Researcher: How does an antibody grip a surface where oily side chains and cysteines lie among charges that must give up water to be buried? The target is the delta subunit of a bacterial 2-oxoglutarate ferredoxin oxidoreductase.

Target sequence: MANEKVNKELKTVKEWCKGCNICVEFCPVKILELKDDKIHITDKEKCIKCGLCELRCPDYAIYLEVDNNEK

Starting Fv, numbered sequentially along each chain: VH: QVQLQQSGAELAKPGASVNLSCKASGYNFTNDLMHWVKQRPGQGLEWIGYIFPGYDYTSYNQQFKDKATLTADKSSSTAYMQLSRLTYEDSSVYYCAREIVAGRYDITGLSVWGTGTTVTVSS VL: DVLMTQIPLSLPVSLGDQASISCRSSQNSPSKYLKYYLEWYLQKPGQSPKLLIYKLSKLASGVPDRFSGSGSGTDFTLKISRVEAEDLGVYYCFQGLVLPFTFGSGTKLEIK

Backbone model:
């Protein structure tokens, strides 16, 4: 199991995405799709924060960002 | 030191099943991918699939999805591959190999390989 | 599947020679992204494979700088500037971009 609470949020930069579909193929919870040839997150609450999509995106268009939940 | 220690040689008959093990040490087993690779005698390398032990997630080469079953025991840091319905074509050396799950700026690839397990299928 | 074709299949050399090994991905799956997932492995006789190069051109830990990788599109090259006895074995290219991941056919580097 993970040894600590993961406090990260899945983010995209659609302007950088070139629609290669790589991240969609690797997502274990199947929450990624292409919409108008750009990455789209269908249900980010189901993200398990595994990092496979970030590892596999050559355009830096999808990544995990530390979640500053201050409000 | 990161090490992958694989189980010893297997001798099996056609139609049987075998279980191969790959014990990891020196890193957090649940954080990285464990790949499996086949090498027939005198031939090249063939990717079977991987398991992500922290999430119990697997990805298979479709040619092996009805042949190989990948599992992991997080408490013992051991990855397993079961080969079922063995044929002579399954006689090979089987390797486990670690891929670090890292950002795009870090080292990638199958950075550490196990010692290999020879499976011989013979009547 | 992406087919990775290596040339030559056997490369006899004298120690101290330069060596060059080619790897080409199939036309069915050309991708401008392939170079970021292009790796080279060496398998010495009786040993497990070892990562030499990742991300096209980056040397793995402990790999001497006489090794270099390059390429673009579908054509990739591994070079050894001065072959040493410890370099003998079979070299494999590998693509980790498109499932299923695939290894090249292999190139045996051996003494003349």
């Amino acid at each position: 199991m993970a040894n600590e609470k993961v406090n990260k949020e899945l983010k995209t930069v659609k302007e950088w995405c070139k629609g290669c579909n790589i991240c969609v193929e690797f997502c274990p919870v199947k929450i990624l799709e292409l919409k108008d040839d750009k990455i789209h997150i269908t249900d980010k609450e189901k993200c398990i924060k595994c990092g496979l999509c970030e590892l596999r995106c050559p355009d830096y268009a999808i990544y995990l960002e530390v979640d500053n939940n201050e409000k | 030191q990161v090490q992958l220690q694989q189980s010893g040689a297997e001798l099996a008959k056609p139609g049987a099943s075998v279980n191969l093990s790959c014990k990891a040490s020196g890193y957090n087993f649940t954080n990285d991918l464990m790949h499996w690779v086949k090498q027939r005698p005198g031939q090249g390398l063939e990717w079977i699939g991987y398991i992500f032990p922290g999430y119990d997630y697997t990805s298979y080469n479709q040619q092996f999805k009805d042949k190989a079953t990948l599992t992991a025991d997080k408490s013992s840091s051991t990855a397993y591959m079961q080969l079922s319905r063995l044929t002579y074509e399954d006689s090979s050396v089987y390797y486990c190999a670690r891929e670090i799950v890292a950002g795009r700026y870090d080292i990638t690839g199958l950075s550490v390989w196990g010692t290999g397990t020879t499976v011989t299928v013979s009547s | 599947d992406v087919l990775m074709t290596q040339i030559p299949l056997s490369l006899p050399v004298s120690l101290g020679d330069q060596a060059s090994i080619s790897c080409r991905s199939s036309q069915n799956s050309p991708s401008k992204y392939l170079k970021y997932y292009l790796e080279w492995y060496l398998q010495k006789p009786g040993q497990s494979p070892k990562l030499l190069i990742y991300k096209l051109s980056k040397l793995a830990s402990g790999v001497p700088d006489r090794f270099s990788g390059s390429g673009s599109g579908t054509d990739f090259t591994l070079k050894i500037s001065r072959v040493e006895a410890e370099d003998l074995g079979v070299y494999y290219c590998f693509q980790g971009l498109v499932l299923p991941f695939t290894f090249g056919s292999g190139t045996k580097l051996e003494i003349k």

Modeller: The structures and binding effects here may be plausible, but all are computed, not measured. Each variant is compared with the template, the best design so far.

Researcher: VH E99, in CDR-H3, forms a salt bridge with target R56. What does E99D do?

Modeller: It is predicted to weaken binding, and no reliable pose emerges. Aspartate keeps the charge but is one carbon shorter, so it may not reach the arginine.

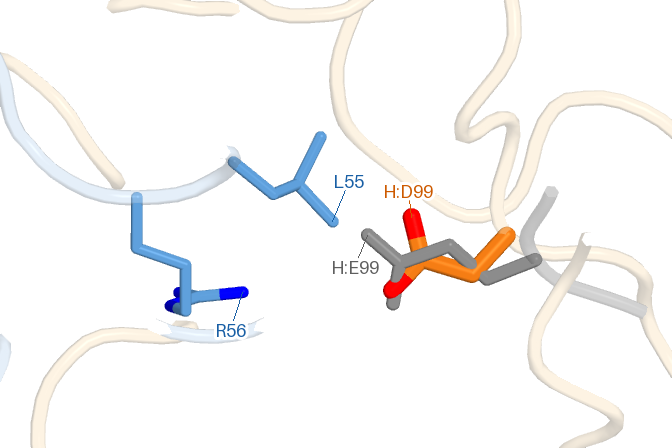
VH E99D beside target L55 and R56, with the old side chain gray, the new one orange and target residues blue. Here and below, any dashes link polar atoms that lie close in one sampled model; the description keeps to bonds found in a majority of the models.

Researcher: VL F101, in CDR-L3, lies against target F26 and R56. Could F101D pair with that arginine?

Modeller: The variant is predicted to bind worse, with its placement uncertain. A carboxylate probably cannot replace the broad nonpolar face that the ring offers both residues.

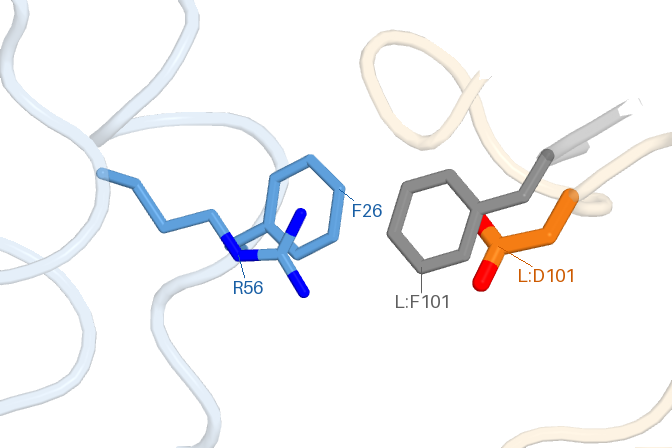
VL F101D with target F26 and R56.

Researcher: VH Y55, in CDR-H2, rests on target I48 and C50. What about Y55N?

Modeller: That is expected to reduce affinity. The pose is unresolved, but small, polar asparagine plausibly covers this hydrophobic patch poorly.

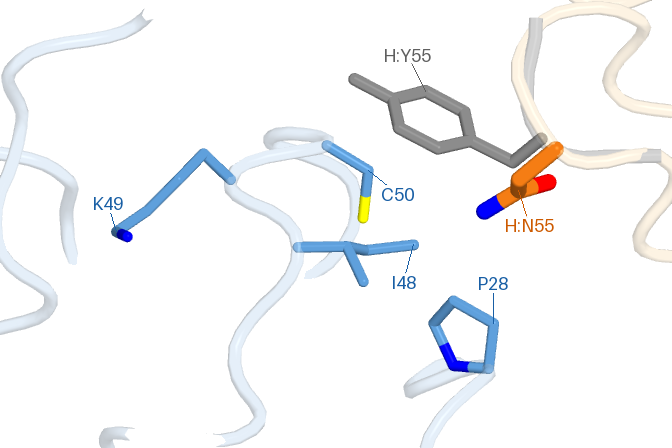
VH Y55N, laid onto the template's pose, with target P28, I48, K49 and C50.

Researcher: Suppose VH R104L comes with VL G96F. R104 contacts target Y60, and the G96 backbone hydrogen-bonds to target R56.

Modeller: Predicted binding is about the same, so the template stays. L104 only grazes target L55, while F96 keeps the backbone bond and adds packing against R56. VH V101 and I107 pick up target L52 and L55, respectively. Gains and losses may cancel.

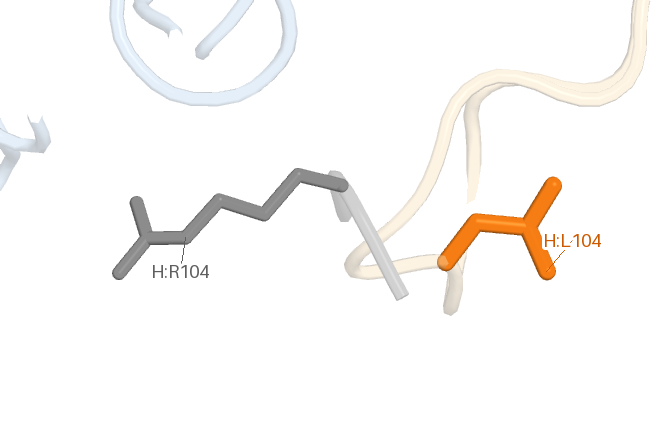
VH R104L, with the template laid onto the new pose and no target residue near enough to draw.

Researcher: And VH Y50K with Y55F? Y50 brushes target F26 and L52, while Y55 covers I48 and C50.

Modeller: The pair is predicted to weaken binding and yields no trustworthy pose. A charge beside oily residues could be costly, as could the lost hydroxyl, but the effects cannot be separated.

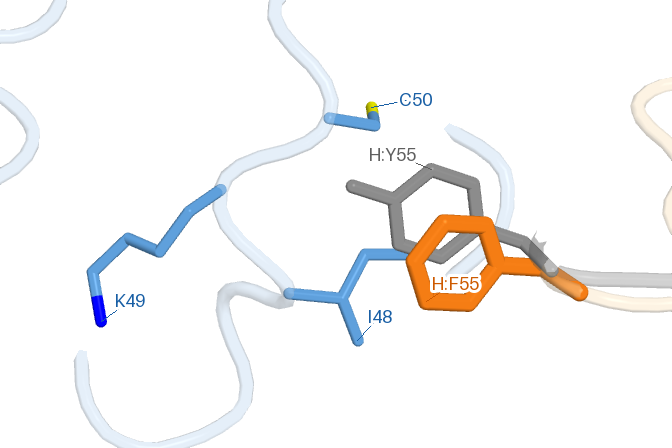
VH Y55F, laid onto the template's pose, with target I48, K49 and C50.

Researcher: VL Y33 spans target C20, P58 and D59, and VL L99 meets target F26. How do Y33I and L99M fare?

Modeller: Together they are expected to reduce affinity, and the binding geometry is unclear. Isoleucine lacks the ring's reach and methionine is more flexible than leucine; either might loosen the fit.

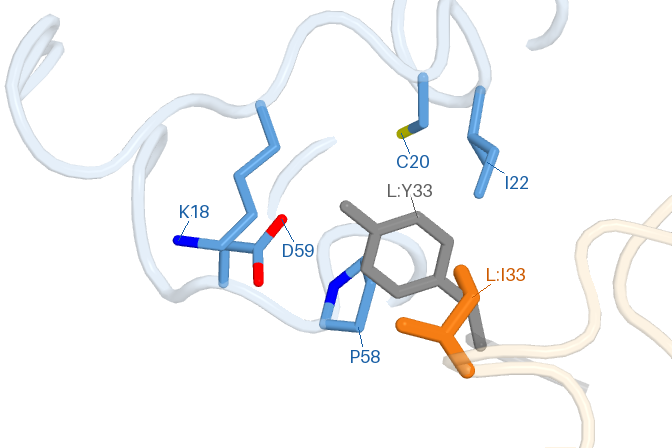
VL Y33I, laid onto the template's pose, with target K18, C20, I22, P58 and D59.

Researcher: VH Y105 has no consistent target contact. Does Y105F matter?

Modeller: Affinity is expected to stay similar, and the change is not kept. Without a dependable pose, I can only suggest that the hydroxyl contributes little here.

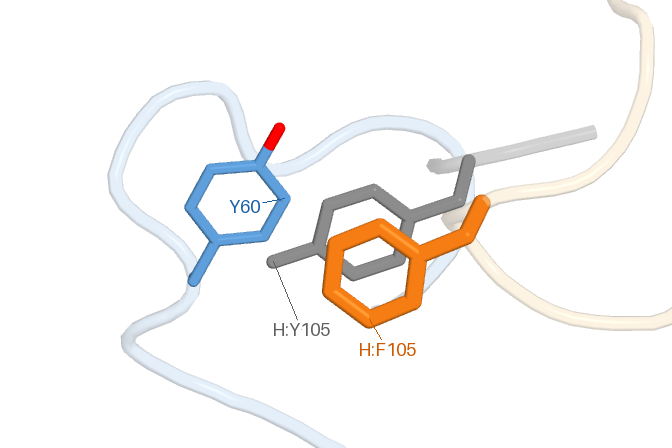
VH Y105F with target Y60.

Researcher: VL Y36, in CDR-L1, sits against target P58. What happens with Y36K?

Modeller: It is predicted to strengthen binding greatly, and becomes the template. Lysine still contacts P58 and adds a hydrogen bond to its backbone. Its long, flexible chain probably preserves packing while bringing an amine to the carbonyl.

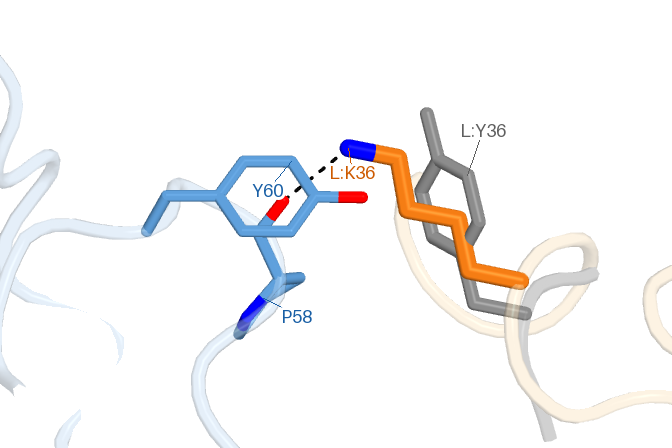
VL Y36K with target P58 and Y60.

Researcher: In this template, VH Y57 touches target P28 and L52, and VL P30 touches target I22. What of Y57H with P30H?

Modeller: This variant is predicted to bind better, so both changes carry forward. H57 keeps P28 but loses L52, while H30 keeps I22 and reaches target C20. The wider coverage by CDR-L1 may help, though neither change is tested alone.

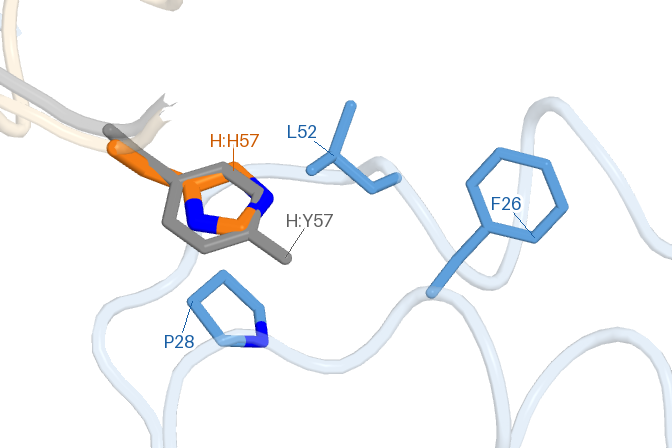
VH Y57H with target F26, P28 and L52.

Researcher: VH A102 and I107, in CDR-H3, make no lasting target contact. What do A102R and I107R bring?

Modeller: They are expected to enhance affinity, and both join the template. R102 skims target L55, while R107 lies against L55 and R56 despite the like charge. VH V101 gains L55, and VH R104 gains target Y63 and a hydrogen bond to the Y60 backbone, although VL Y37 loses one to the L55 backbone. Better seating of the whole loop may outweigh the repulsion.

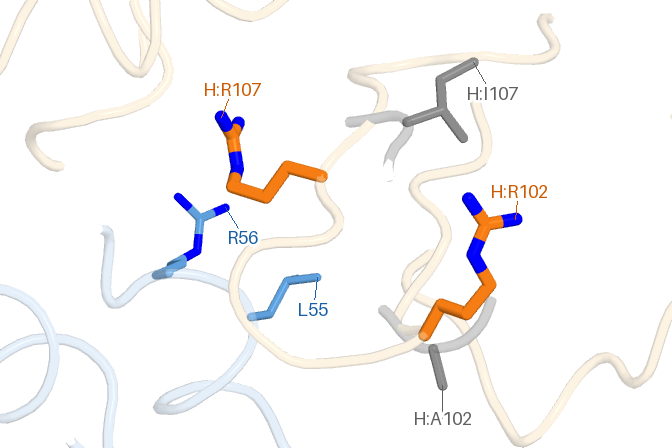
VH I107R and A102R with target L55 and R56, the previous template laid onto the new pose.

Researcher: VL K36 now rests on target P58, and VL F101 on target F26 and R56. What about K36I with F101Q?

Modeller: That is predicted to bind far worse. I36 retains P58, but Q101 scarcely reaches either partner. Losing the ring may hurt, as F101D suggests, and isoleucine also lacks lysine's amine, so the cost may be shared.

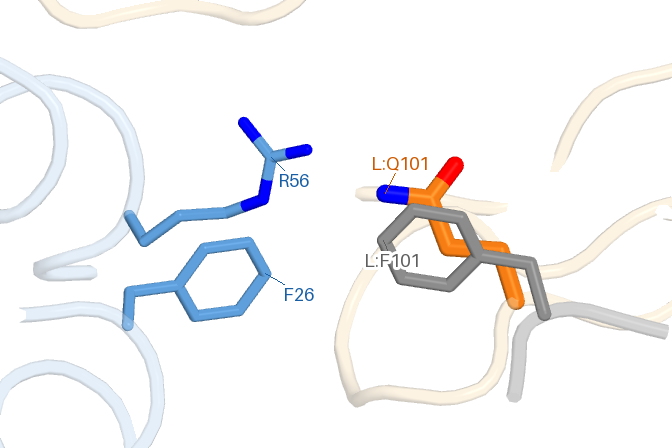
VL F101Q with target F26 and R56.

Researcher: VH F52 covers target C50 and L52, while VL L34 has no stable contact. How about F52L with L34I?

Modeller: Predicted affinity hardly shifts, and the template stands. The new leucine holds only target L52, I34 stays uninvolved, and VH Y55 loses a hydrogen bond to the target K49 backbone. VH V101 gains target G51 and L52, perhaps compensating.

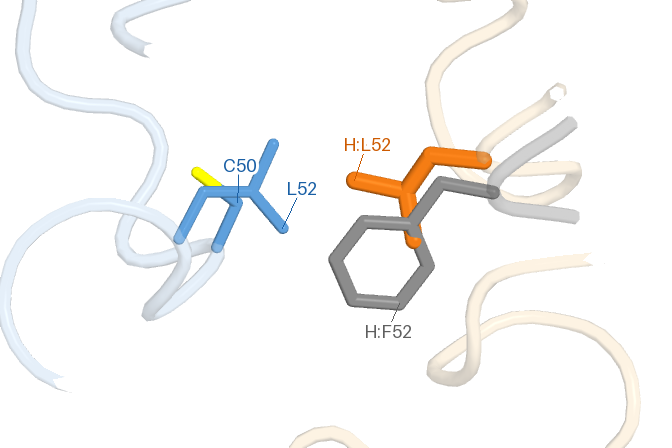
VH F52L with target C50 and L52.

Researcher: Besides that K49 bond, the template's VH Y55 contacts target A2, I48 and C50. What does Y55W do?

Modeller: It is predicted to weaken binding. Tryptophan keeps I48 and C50 but loses A2 and the hydrogen bond. Its bulkier, rigid ring may fit less well.

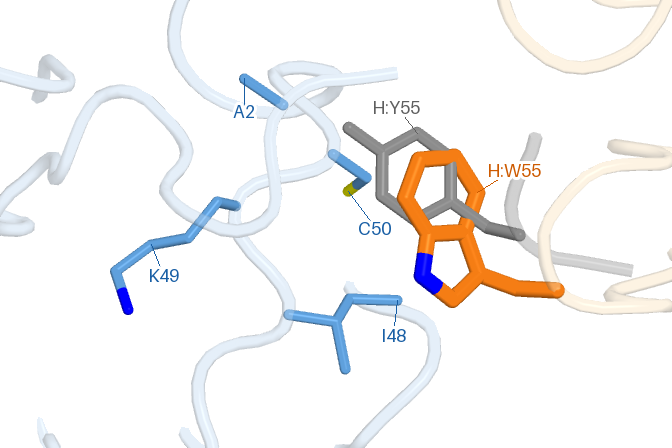
VH Y55W with target A2, I48, K49 and C50.

Researcher: And VH Y55M, from the same starting contacts, with VH R102G, where the arginine just grazes target L55?

Modeller: Binding is predicted to be essentially unchanged, so neither is adopted. M55 keeps only I48 and C50, and G102 lightly touches target E54 and L55. Methionine loses the same contacts as tryptophan, so contacts alone do not explain the difference. It may mould to the patch, or glycine may offset a loss.

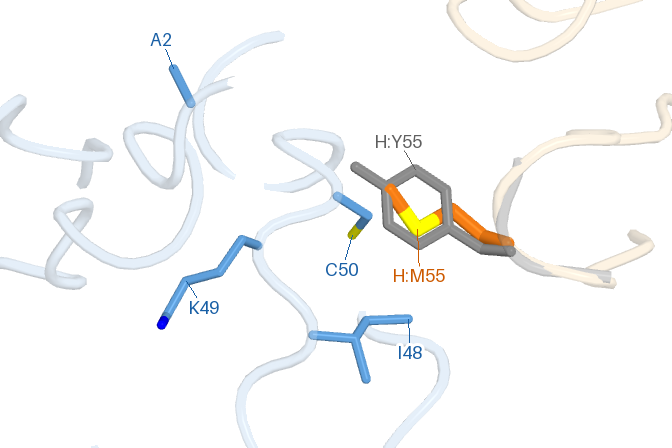
VH Y55M with target A2, I48, K49 and C50.

Researcher: VH H57 leans on target P28, and VH G103 brushes target E54 and L55. What about H57V with G103W?

Modeller: The combination is expected to reduce affinity. V57 keeps P28 and W103 only skims E54, while VH R104 loses its packing on target E54 and Y60 and its bond to the Y60 backbone. Replacing glycine may distort CDR-H3, though valine could contribute too.

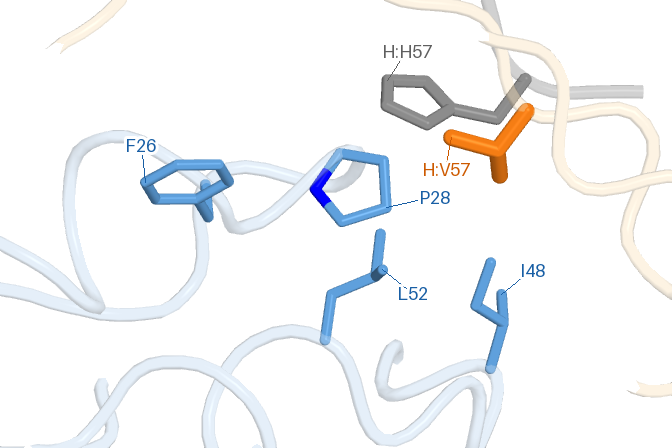
VH H57V with target F26, P28, I48 and L52.

Researcher: Which design comes out best overall?

Modeller: The one carrying VH Y57H, A102R and I107R with VL P30H and Y36K. It is predicted to bind far better than the start, with moderate confidence in the interface. In this model K36 touches target P58 without its earlier hydrogen bond, so that explanation remains tentative.

Final sequences: VH: QVQLQQSGAELAKPGASVNLSCKASGYNFTNDLMHWVKQRPGQGLEWIGYIFPGYDHTSYNQQFKDKATLTADKSSSTAYMQLSRLTYEDSSVYYCAREIVRGRYDRTGLSVWGTGTTVTVSS VL: DVLMTQIPLSLPVSLGDQASISCRSSQNSHSKYLKKYLEWYLQKPGQSPKLLIYKLSKLASGVPDRFSGSGSGTDFTLKISRVEAEDLGVYYCFQGLVLPFTFGSGTKLEIK

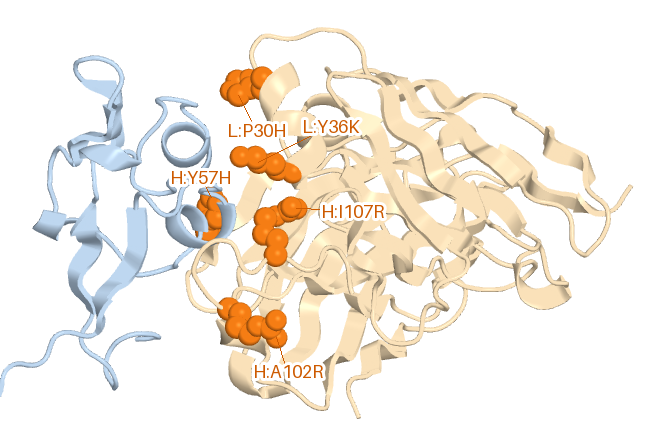
The final complex, with the target pale blue, the binder pale orange and side chains that differ from the start as orange spheres.

Researcher: What does this target want from a binder?

Modeller: The predictions favor surrounding target R56 with a glutamate at VH 99, an aromatic ring at VL 101 and hydrogen bonds from VL Y37 and G96. They most clearly favor lysine over tyrosine at VL 36, beside target P58.

Nonpolar surface suits target I48, C50 and L52, supplied by VH L33, F52 and Y55, and target I22 and F26, met by VL L97 and L99. The histidines at VH 57 and VL 30 are favored as a pair, as are the arginines at VH 102 and 107, with CDR-H3 lying along target L55 and Y60.

The predictions argue against shortening VH E99, making VL 101 polar, or putting asparagine or tryptophan at VH 55. More tentatively, they discourage bulk at VH 103 that could pull R104 away from target Y60.